# Designing a Minibinder Against an Anti-Sigma Factor Antagonist

The target is an anti-sigma factor antagonist from an Oscillospiraceae bacterium, possibly one domain of a longer protein. Its chosen face poses a mixed chemical problem: greasy patches of leucine, isoleucine and phenylalanine lie among histidines, acids and bases. A binder must bury the first without stranding the second. The binder is a 90-residue, mostly helical minibinder. All structures and outcomes here were computed, not measured, so whether any design really binds is unknown.

Target sequence: MKMQKDVTFSENEKTLIAYIKCDIDHHTARRMREKIDSELFLKKPQLLIIDFSDVGFMDSSGLGLILGRVERATALRASVRVVGLSPTLMKLVRLAGIERVPNLSVSK

Starting binder sequence: PEEEEEEEEREERKKRRGRRIMQFLENDDIEIAEEAEERVRRFFRRYLRRRRRFPRNEDDYEEIFSKLFKRILRLLLKAAKRREEEEEEQ

A model of the two together, with the target as the first chain:
Amino acid sequence: MKMQKDVTFSENEKTLIAYIKCDIDHHTARRMREKIDSELFLKKPQLLIIDFSDVGFMDSSGLGLILGRVERATALRASVRVVGLSPTLMKLVRLAGIERVPNLSVSK
Amino acid sequence: PEEEEEEEEREERKKRRGRRIMQFLENDDIEIAEEAEERVRRFFRRYLRRRRRFPRNEDDYEEIFSKLFKRILRLLLKAAKRREEEEEEQ
């Protein structure tokens, strides 16, 4: 596996935080989901936080990353929270309507 | 090789579409009618319900959202064109 910092993690009791460290496209999203799913399986948190504070751009792969993590976390009895969205990315998320998906919360 | 090249071209088109959408959303002058936003949301919900196989992998989600982005861009382009026509009439 190549050493790339596309996502890093911290753990706080029953919370897993995934910090997204680069823009999201098809290639980076694939690596990010593999790492996040691995951490979800190993740590089995009650809450997954996906932090978008360092993300300036995402294409449709980014919305897929979010929903796929909601499905995965739900299967593992965890909920998902998305934080740190820029104003532009928040508009995209709201326009796409994904913030209304069960087991997902989106905060500014 | 031809299959891989076609896939990369498709991904580049997705990325360009995403960049155009971001550029529109950064521009506060473009407003989308609430009814148009609801049409985008209904497309997303309808697409998920009508698939024979519920999305079980990431490729299915990427396909869904790629189609959603095409619809979003179309609506943003219409809103921008409508705004330009209104400004020309003033």

Swaps were made to the incumbent, the best design so far, and carried forward only if the new design was predicted to be better.

## 1. p.Arg19Glu + p.Ile32Lys

In the binder's first helix, Arg19 packed against target Phe57. Ile32, in the following loop, packed against target Leu95. The swaps reversed one charge and replaced a greasy side chain with a charged one.

The pair was predicted to destabilize the complex strongly, and the starting design remained the incumbent. The model no longer placed the binder with confidence, so no new contacts can be read. Lysine is probably a poor replacement for isoleucine beside Leu95.

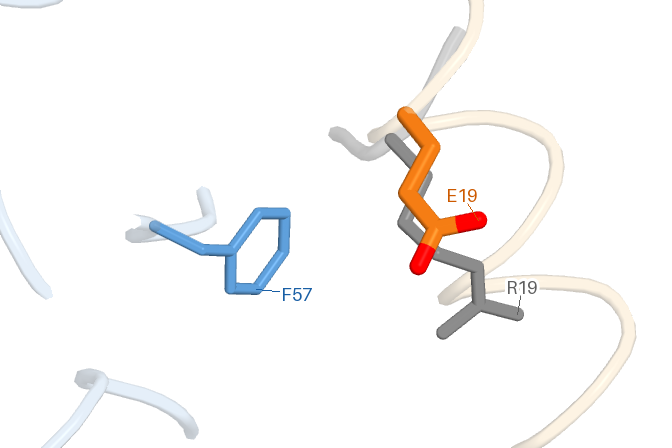
Close-up of p.Arg19Glu near target Phe57, laid onto the earlier design's pose, with the old side chain gray, the new one orange and the target's residues blue. The close-ups each come from a single predicted structure, whose polar contacts are dashed; the text goes by what most predictions agree on, which may be fewer bonds.

## 2. p.Glu37Pro + p.Phe65Asn

Glu37, in helix 2, packed against target Leu95. Phe65, in helix 3, reached a broad patch of the target: Ser60, Leu63, Gly64, Leu67 and Ile98.

This design was expected to hurt binding badly, and the incumbent stood. Its interface could not be modelled reliably. Two causes are plausible and cannot be separated: proline tends to disrupt helices, and asparagine is too polar to replace phenylalanine on a greasy patch.

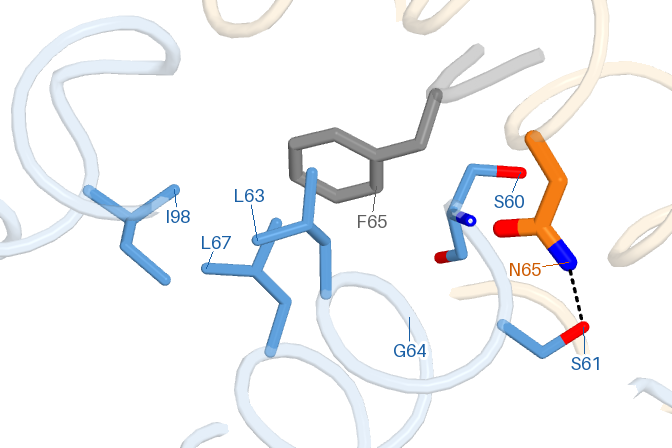
Close-up of p.Phe65Asn with target Ser60, Ser61, Leu63, Gly64, Leu67 and Ile98.

## 3. p.Arg41Leu + p.Phe69Lys

Arg41, in helix 2, made a side-chain hydrogen bond to the backbone of target Arg94 and packed on Gly97, though it also sat near the like charge of Arg100. Phe69, in helix 3, packed on target Asp59, Ser60, Leu63 and Leu92.

The combination was predicted to diminish binding severely, so the incumbent was kept. No trustworthy arrangement emerged for either new side chain. Placing lysine's charge near Leu63 and Leu92 was a likely cost, but the contribution of Arg41 remained unresolved.

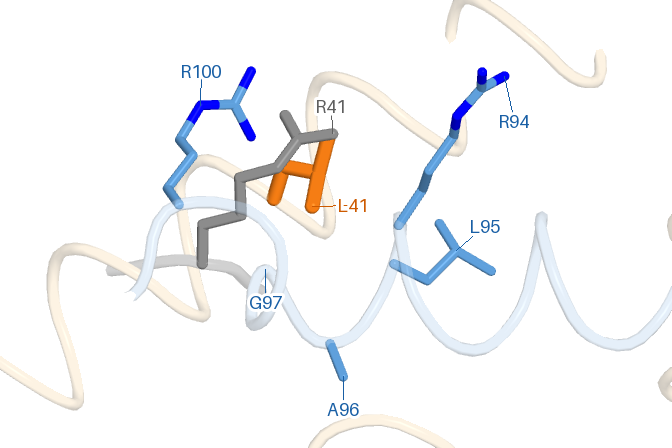
Close-up of p.Arg41Leu with target Arg94, Leu95, Ala96, Gly97 and Arg100.

## 4. p.Phe44Leu + p.Ser66Ala

Phe44, in helix 2, packed on target Leu67 and Ile98. Ser66, in helix 3, only grazed target Ser60.

Together the swaps were predicted to stabilize the complex, and both were carried forward. Leu44 kept its packing on Ile98, while the binder's Leu48 took up contact with Leu67. Ala66 still just grazed Ser60. Leucine, smaller but still greasy, may have suited this patch better, though the pair shares the credit.

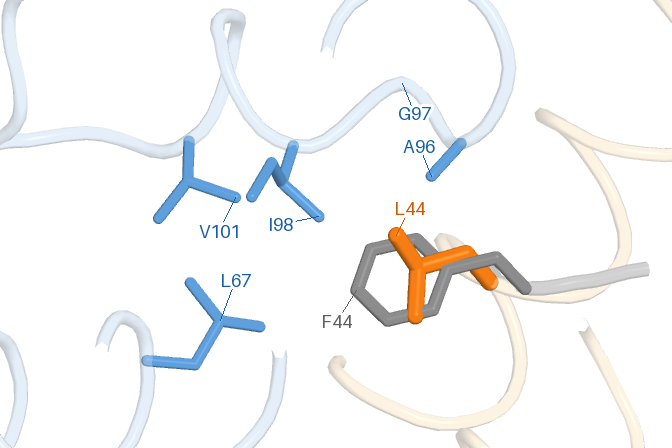
Close-up of p.Phe44Leu with target Leu67, Ala96, Gly97, Ile98 and Val101.

## 5. p.Lys14Ser + p.Ala33Val

Lys14, in helix 1, lay at the edge of target Asp59 and Ser60. Ala33, in the loop after that helix, had no steady target contact.

The new design was predicted to destabilize the complex strongly, leaving the incumbent in place. Ser14 did form a hydrogen bond to Asp59, and binder Glu7 and Glu11 gained hydrogen bonds to His26 and His27. Val33 merely brushed Leu95, however, while Ile32 lost its packing there and Arg41 lost its packing on Gly97. Removing lysine's positive charge near Asp59 may have contributed.

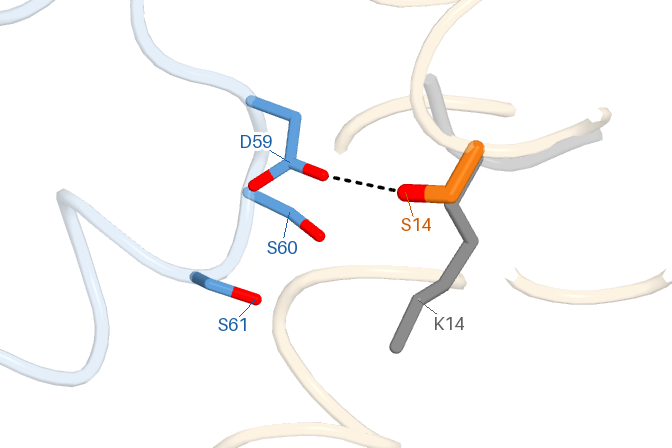
Close-up of p.Lys14Ser with target Asp59, Ser60 and Ser61.

## 6. p.Glu62Asp + p.Leu68Glu

Glu62, in helix 3, hydrogen-bonded to target His26 and Ser61 and packed on Ser61. Leu68, further along the helix, packed on target Ala96.

This pair was expected to hurt greatly, and the incumbent was unchanged. The predicted interface was too uncertain to interpret. A charged glutamate in place of leucine beside Ala96 is a likely problem; whether the shorter acid at position 62 also mattered is unclear.

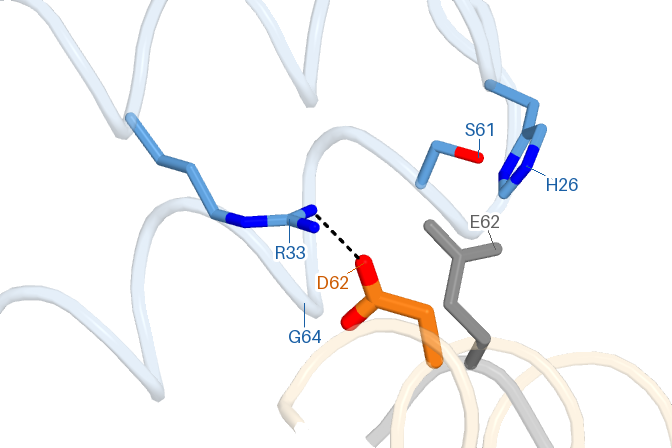
Close-up of p.Glu62Asp with target His26, Arg33, Ser61 and Gly64.

## 7. p.Glu58Asp + p.Tyr61Arg

Both positions lie in helix 3. Glu58 packed on target Arg33 and formed a salt bridge with Arg69. Tyr61 packed on target Gly64, Leu67 and Gly68 and hydrogen-bonded to Glu71.

The swaps were predicted to leave binding essentially unchanged, so they were not carried forward. Asp58 bridged both Arg33 and Arg69. Arg61 kept the packing and made a salt bridge with Glu71, but it also sat near Arg69, a like charge. That gain and that cost may have roughly cancelled.

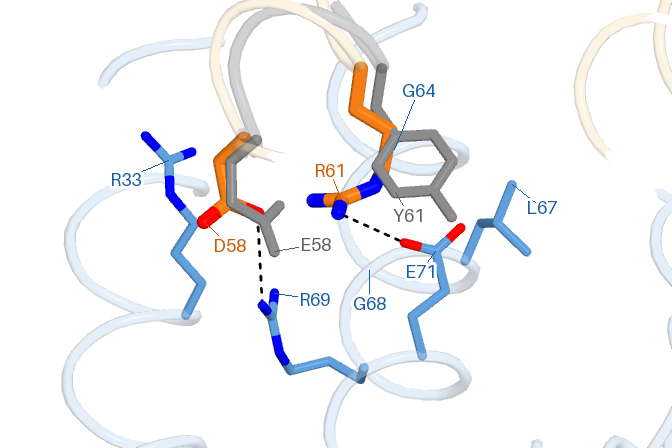
Close-up of p.Tyr61Arg and p.Glu58Asp with target Arg33, Gly64, Leu67, Gly68, Arg69 and Glu71.

## 8. p.Glu62Met + p.Phe65Tyr

Glu62 again started with its hydrogen bonds to target His26 and Ser61, and Phe65 with its packing on Ser60, Leu63, Gly64, Leu67 and Ile98. One swap removed a charge; the other added a hydroxyl to an aromatic ring.

The design was predicted to diminish binding by a large margin, and the incumbent held. The model gave no dependable view of the new contacts. Methionine cannot replace glutamate's charge or its hydrogen bonds, and tyrosine's added polarity may fit the greasy patch poorly.

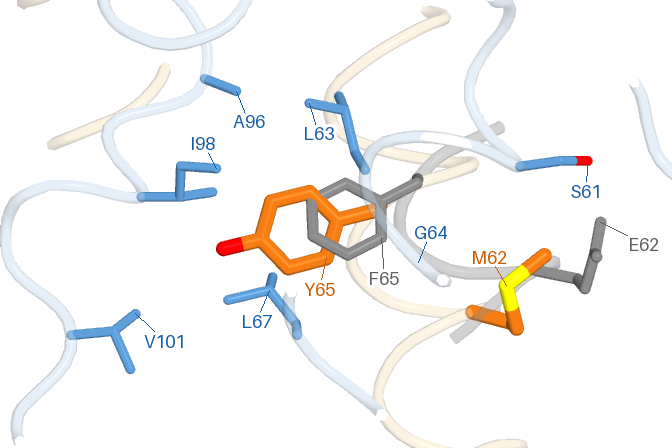
Close-up of p.Phe65Tyr and p.Glu62Met with target Ser61, Leu63, Gly64, Leu67, Ala96, Ile98 and Val101.

## 9. p.Arg41Ser + p.Glu62Arg

Arg41 packed on target Gly97 while lying near the like charge of Arg100. Glu62 hydrogen-bonded to target His26 and Ser61. Here one arginine was removed and another introduced.

The outcome was a large predicted destabilization of the complex, and the incumbent stayed. Ser41 only skimmed Gly97 and Arg100. Arg62 still hydrogen-bonded to His26, but its contacts with Ser61 were gone and it now lay near target Arg30. That repulsion between like charges is a plausible cost.

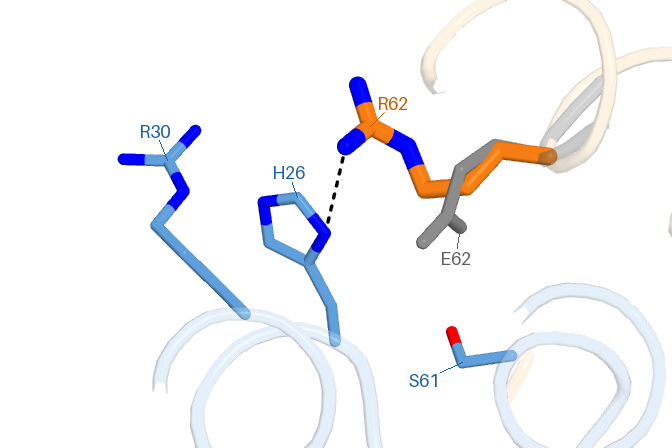
Close-up of p.Glu62Arg with target His26, Arg30 and Ser61.

## 10. p.Leu44Ile + p.Phe69Leu

Leu44, present since the fourth design, packed on target Ile98. Phe69 packed on target Asp59, Ser60, Leu63 and Leu92. Both swaps kept the side chains greasy.

Predicted binding was about the same, so neither swap was retained. Ile44 only grazed Ala96 and Gly97, and Leu69 kept all its predecessor's packing except that on Leu92. Elsewhere, binder Leu25 gained packing on Leu95, Glu62 on His26 and Phe65 on Ala96. These gains may have offset the losses.

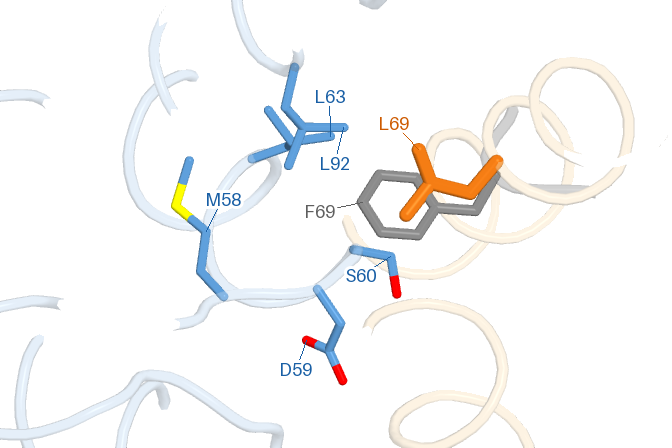
Close-up of p.Phe69Leu with target Met58, Asp59, Ser60, Leu63 and Leu92.

## 11. p.Met22Leu + p.Phe69Leu

Met22, in helix 1, packed on target Phe57, Leu89 and Leu92. Phe69 had the same four packing partners as before.

This design was predicted to boost binding, and both swaps joined the incumbent. Leu22 kept its partners and added Thr88, while Leu69 again gave up only Leu92. Glu62 gained packing on Ser60, but Leu48 lost its contact with Leu67. Leucine's compact, greasy side chain may suit the Phe57 pocket, though Phe69Leu was never tested alone.

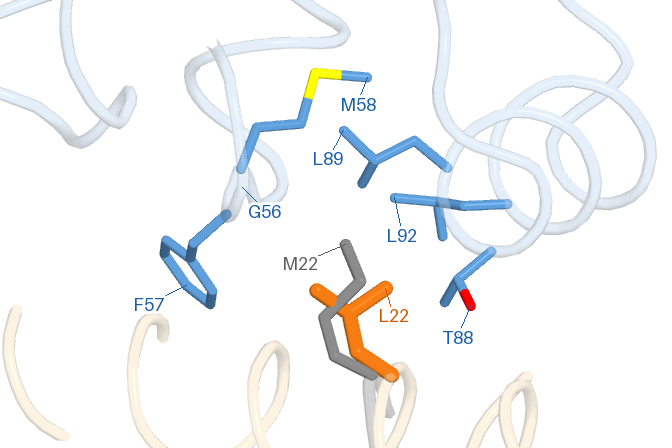
Close-up of p.Met22Leu with target Gly56, Phe57, Met58, Thr88, Leu89 and Leu92.

## 12. p.Ile21Asn + p.Arg41Asp

Ile21, in helix 1, touched target Leu92 only lightly. Arg41 hydrogen-bonded through its side chain to the backbone of target Arg94 and sat near Arg100. An aspartate there would offer Arg100 an opposite charge.

Even so, the pair was predicted to destabilize the complex strongly, and the incumbent remained. Without a confident model, the fate of that possible attraction is unknown. Polar asparagine near Leu92 may have been unfavorable.

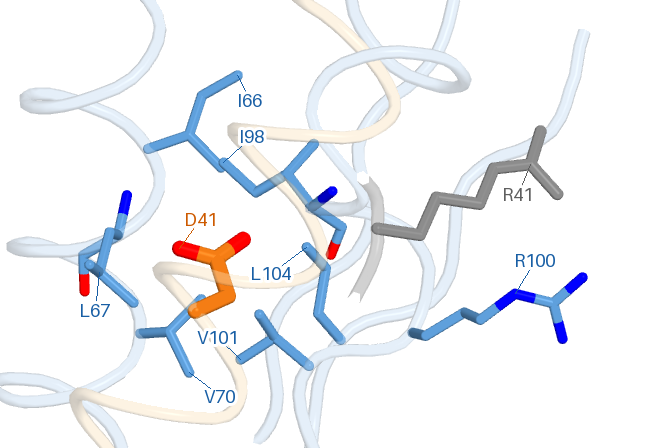
Close-up of p.Arg41Asp, laid onto the earlier design's pose, with target Ile66, Leu67, Val70, Ile98, Arg100, Val101 and Leu104.

## 13. p.Glu7Asp + p.Val40Tyr

Glu7, near the start of helix 1, made slight contact with target His26. Val40, in helix 2, did the same with target Leu95.

The swaps were expected to hurt binding severely, so the incumbent was retained. Neither new side chain held a steady target contact, although the binder's own Asp59 gained a salt bridge with target Arg33. Tyrosine's extra bulk may have been hard to accommodate, but the contacts do not account for so large a loss.

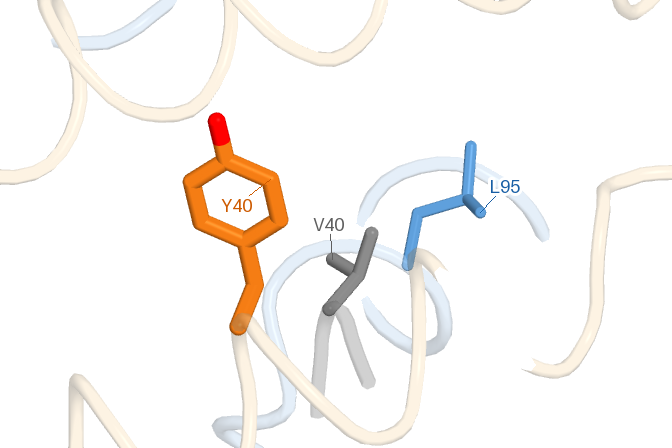
Close-up of p.Val40Tyr with target Leu95.

## 14. p.Glu58Asp + p.Asp59Glu

Glu58 packed on target Arg33 and bridged Arg69, with target Asp37 nearby as a like charge. The neighboring binder residue, Asp59, just reached target His26. The swaps shortened one acid and lengthened the other.

The exchange was predicted to destabilize the complex, and the incumbent was not replaced. Yet Asp58 kept its salt bridge with Arg69, and Glu59 gained one with Arg33. The only listed loss was Tyr61's packing on Gly64, so the contacts do not clearly explain the result.

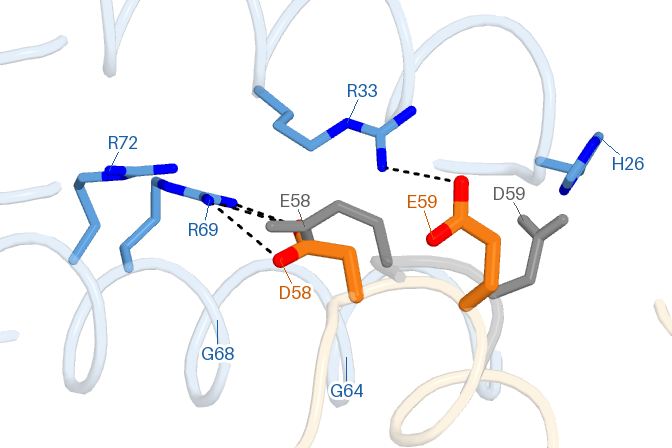
Close-up of p.Glu58Asp and p.Asp59Glu with target His26, Arg33, Gly64, Gly68, Arg69 and Arg72.

## 15. p.Tyr47Leu + p.Glu63Ser

Tyr47, in helix 2, and Glu63, in helix 3, had no steady contact with the target.

The design was predicted to stabilize the complex, and both swaps were carried forward. Neither new residue touched the target steadily either. Instead, binder Leu48 regained its packing on Leu67, and binder Asp59 formed a salt bridge with target Arg33. The effect may have been indirect, but how these swaps produced it is not shown.

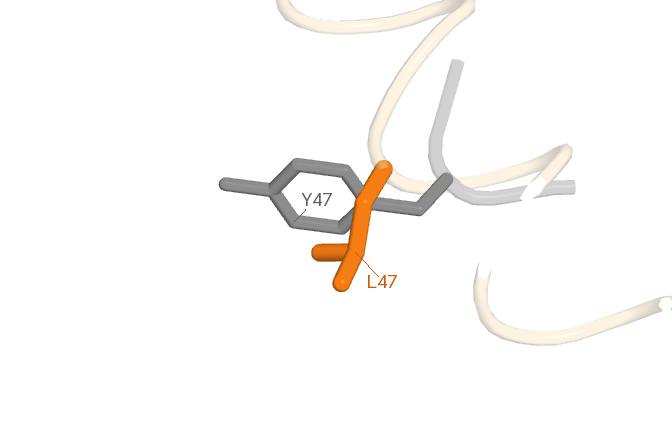
Close-up of p.Tyr47Leu, with no target residue close enough to be drawn.

## 16. p.Tyr61Arg + p.Glu62Thr

Tyr61 packed on target Gly64, Leu67, Gly68 and Glu71 and hydrogen-bonded to Glu71. Glu62 hydrogen-bonded to target His26 and Ser61 and packed on both, as well as on Ser60.

Together the swaps were predicted to diminish binding greatly, leaving the incumbent as it was. The new interface could not be resolved. Since Tyr61Arg had been neutral alongside Glu58Asp, the loss of Glu62's charge is a reasonable suspect, though not an isolated one.

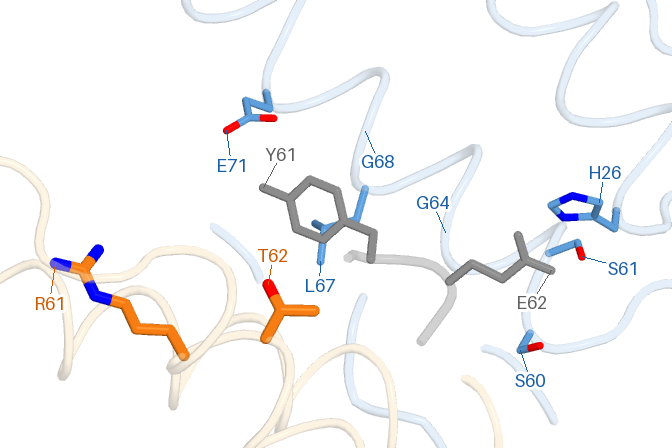
Close-up of p.Tyr61Arg and p.Glu62Thr, laid onto the earlier design's pose, with target His26, Ser60, Ser61, Gly64, Leu67, Gly68 and Glu71.

## 17. p.Lys15Leu + p.Leu25Phe

Lys15, in helix 1, formed a salt bridge with target Asp25. Leu25, later in that helix, packed on target Lys91 and Leu92, and its backbone hydrogen-bonded to Lys91.

This design was expected to hurt binding badly, and the incumbent survived. The model offered no firm placement for the altered binder. Leucine cannot pair with Asp25's charge, which probably mattered; the larger phenylalanine may also have fitted poorly.

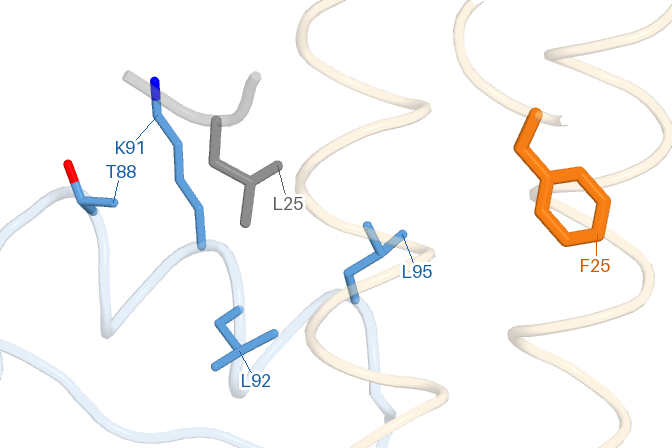
Close-up of p.Leu25Phe, laid onto the earlier design's pose, with target Thr88, Lys91, Leu92 and Leu95.

## 18. p.Lys14Ser + p.Leu44Gln

Lys14 lay at the margin of target Asp59 and Ser60, and Leu44 lightly touched Ala96, Gly97 and Ile98. Both swaps introduced uncharged polar side chains.

The pair was predicted to destabilize the complex by a wide margin, so the incumbent stayed. Ser14 hydrogen-bonded to Asp59, and Gln44's side chain hydrogen-bonded to the backbone of Gly97. Glu11 exchanged a hydrogen bond to His26's backbone for one to His27, and Glu37 lost its packing on Leu95. The new hydrogen bonds apparently did not make up for the lost lysine charge and greasy leucine.

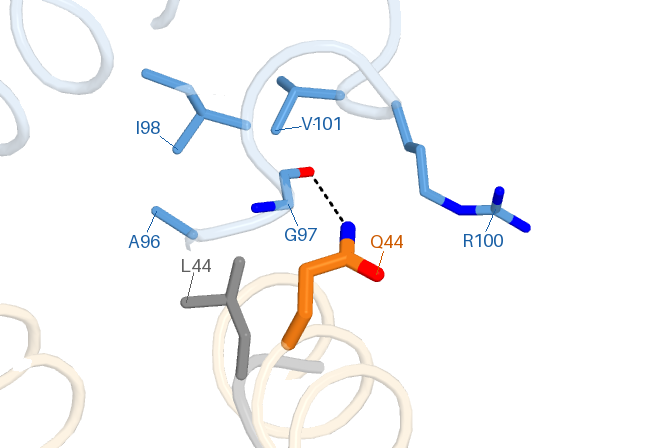
Close-up of p.Leu44Gln with target Ala96, Gly97, Ile98, Arg100 and Val101.

## 19. p.Leu48Ile + p.Glu58Pro

Leu48, in helix 2, packed on target Leu67. Glu58 packed on target Arg33 and formed its salt bridge with Arg69.

The swaps were predicted to destabilize the complex strongly, and the incumbent was left standing. No reliable interface was modelled. Proline removes the acid that faced Arg69 and is generally unfavorable within a helix, making it the likelier cause.

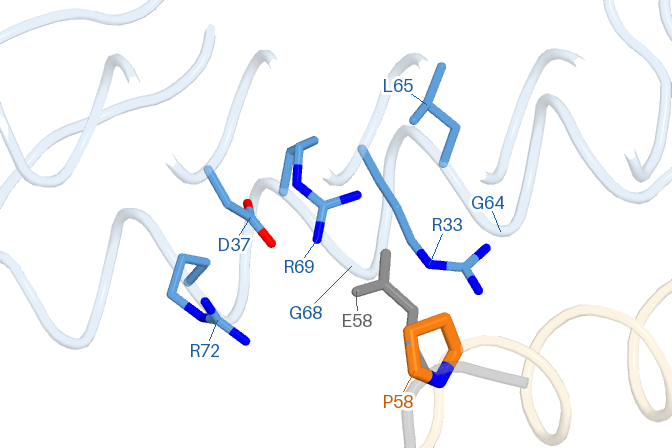
Close-up of p.Glu58Pro with target Arg33, Asp37, Gly64, Leu65, Gly68, Arg69 and Arg72.

## The final design

The overall best was the fifteenth design, predicted to bind far better than the start. It carried p.Met22Leu, p.Phe44Leu, p.Tyr47Leu, p.Glu63Ser, p.Ser66Ala and p.Phe69Leu, and its interface was modelled with confidence.

Final binder sequence: PEEEEEEEEREERKKRRGRRILQFLENDDIEIAEEAEERVRRFLRRLLRRRRRFPRNEDDYESIFAKLLKRILRLLLKAAKRREEEEEEQ

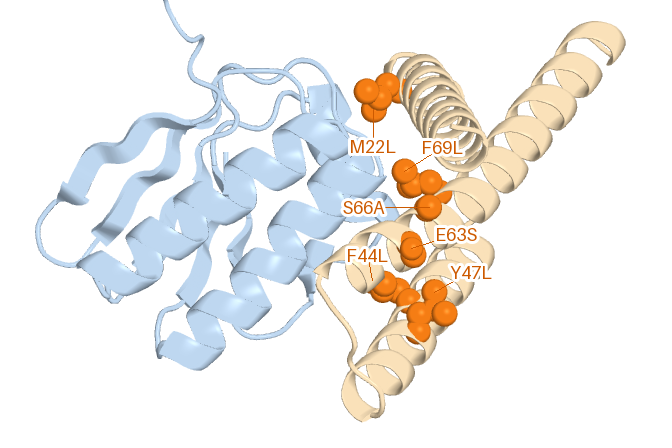
The whole final complex, with the target in pale blue, the binder in pale orange and the side chains that differ from the start as orange spheres.

## What this target wants from a binder

The predictions favor a greasy core bordered by well-matched charges. Binder positions 22, 25, 65, 68 and 69 carry much of that core, facing the target's Phe57, Leu63, Leu67, Leu92, Ala96 and Ile98. Leucine appeared in the improved designs at 22, 44 and 69, while phenylalanine is the side chain to keep at 65. Polar or charged replacements at 44, 65, 68 and 69 all came in designs predicted to be far worse, though always with a second swap.

Around the core, the predictions favor a base at 15 facing Asp25 and an acid at 58 facing Arg33 and Arg69. Lysine is the safer choice at 14, near Asp59, since serine fared badly in both pairings. Glutamate is the safer choice at 62, where aspartate, methionine, arginine and threonine all belonged to strongly disfavored designs. Arginine at 41 deserves the same caution: leucine, serine and aspartate all fared badly there, for reasons the contacts leave open. Position 61 looks more flexible, since arginine was neutral in one pairing and part of a large loss in another.

What to avoid is proline within the helices, charge against the greasy patches, and faith in a new hydrogen bond as proof of improvement. Residues away from the interface also deserve attention, as the swaps at 47 and 63 suggest. Because the swaps were tested in pairs, these lessons are best treated as hypotheses to be tested one residue at a time.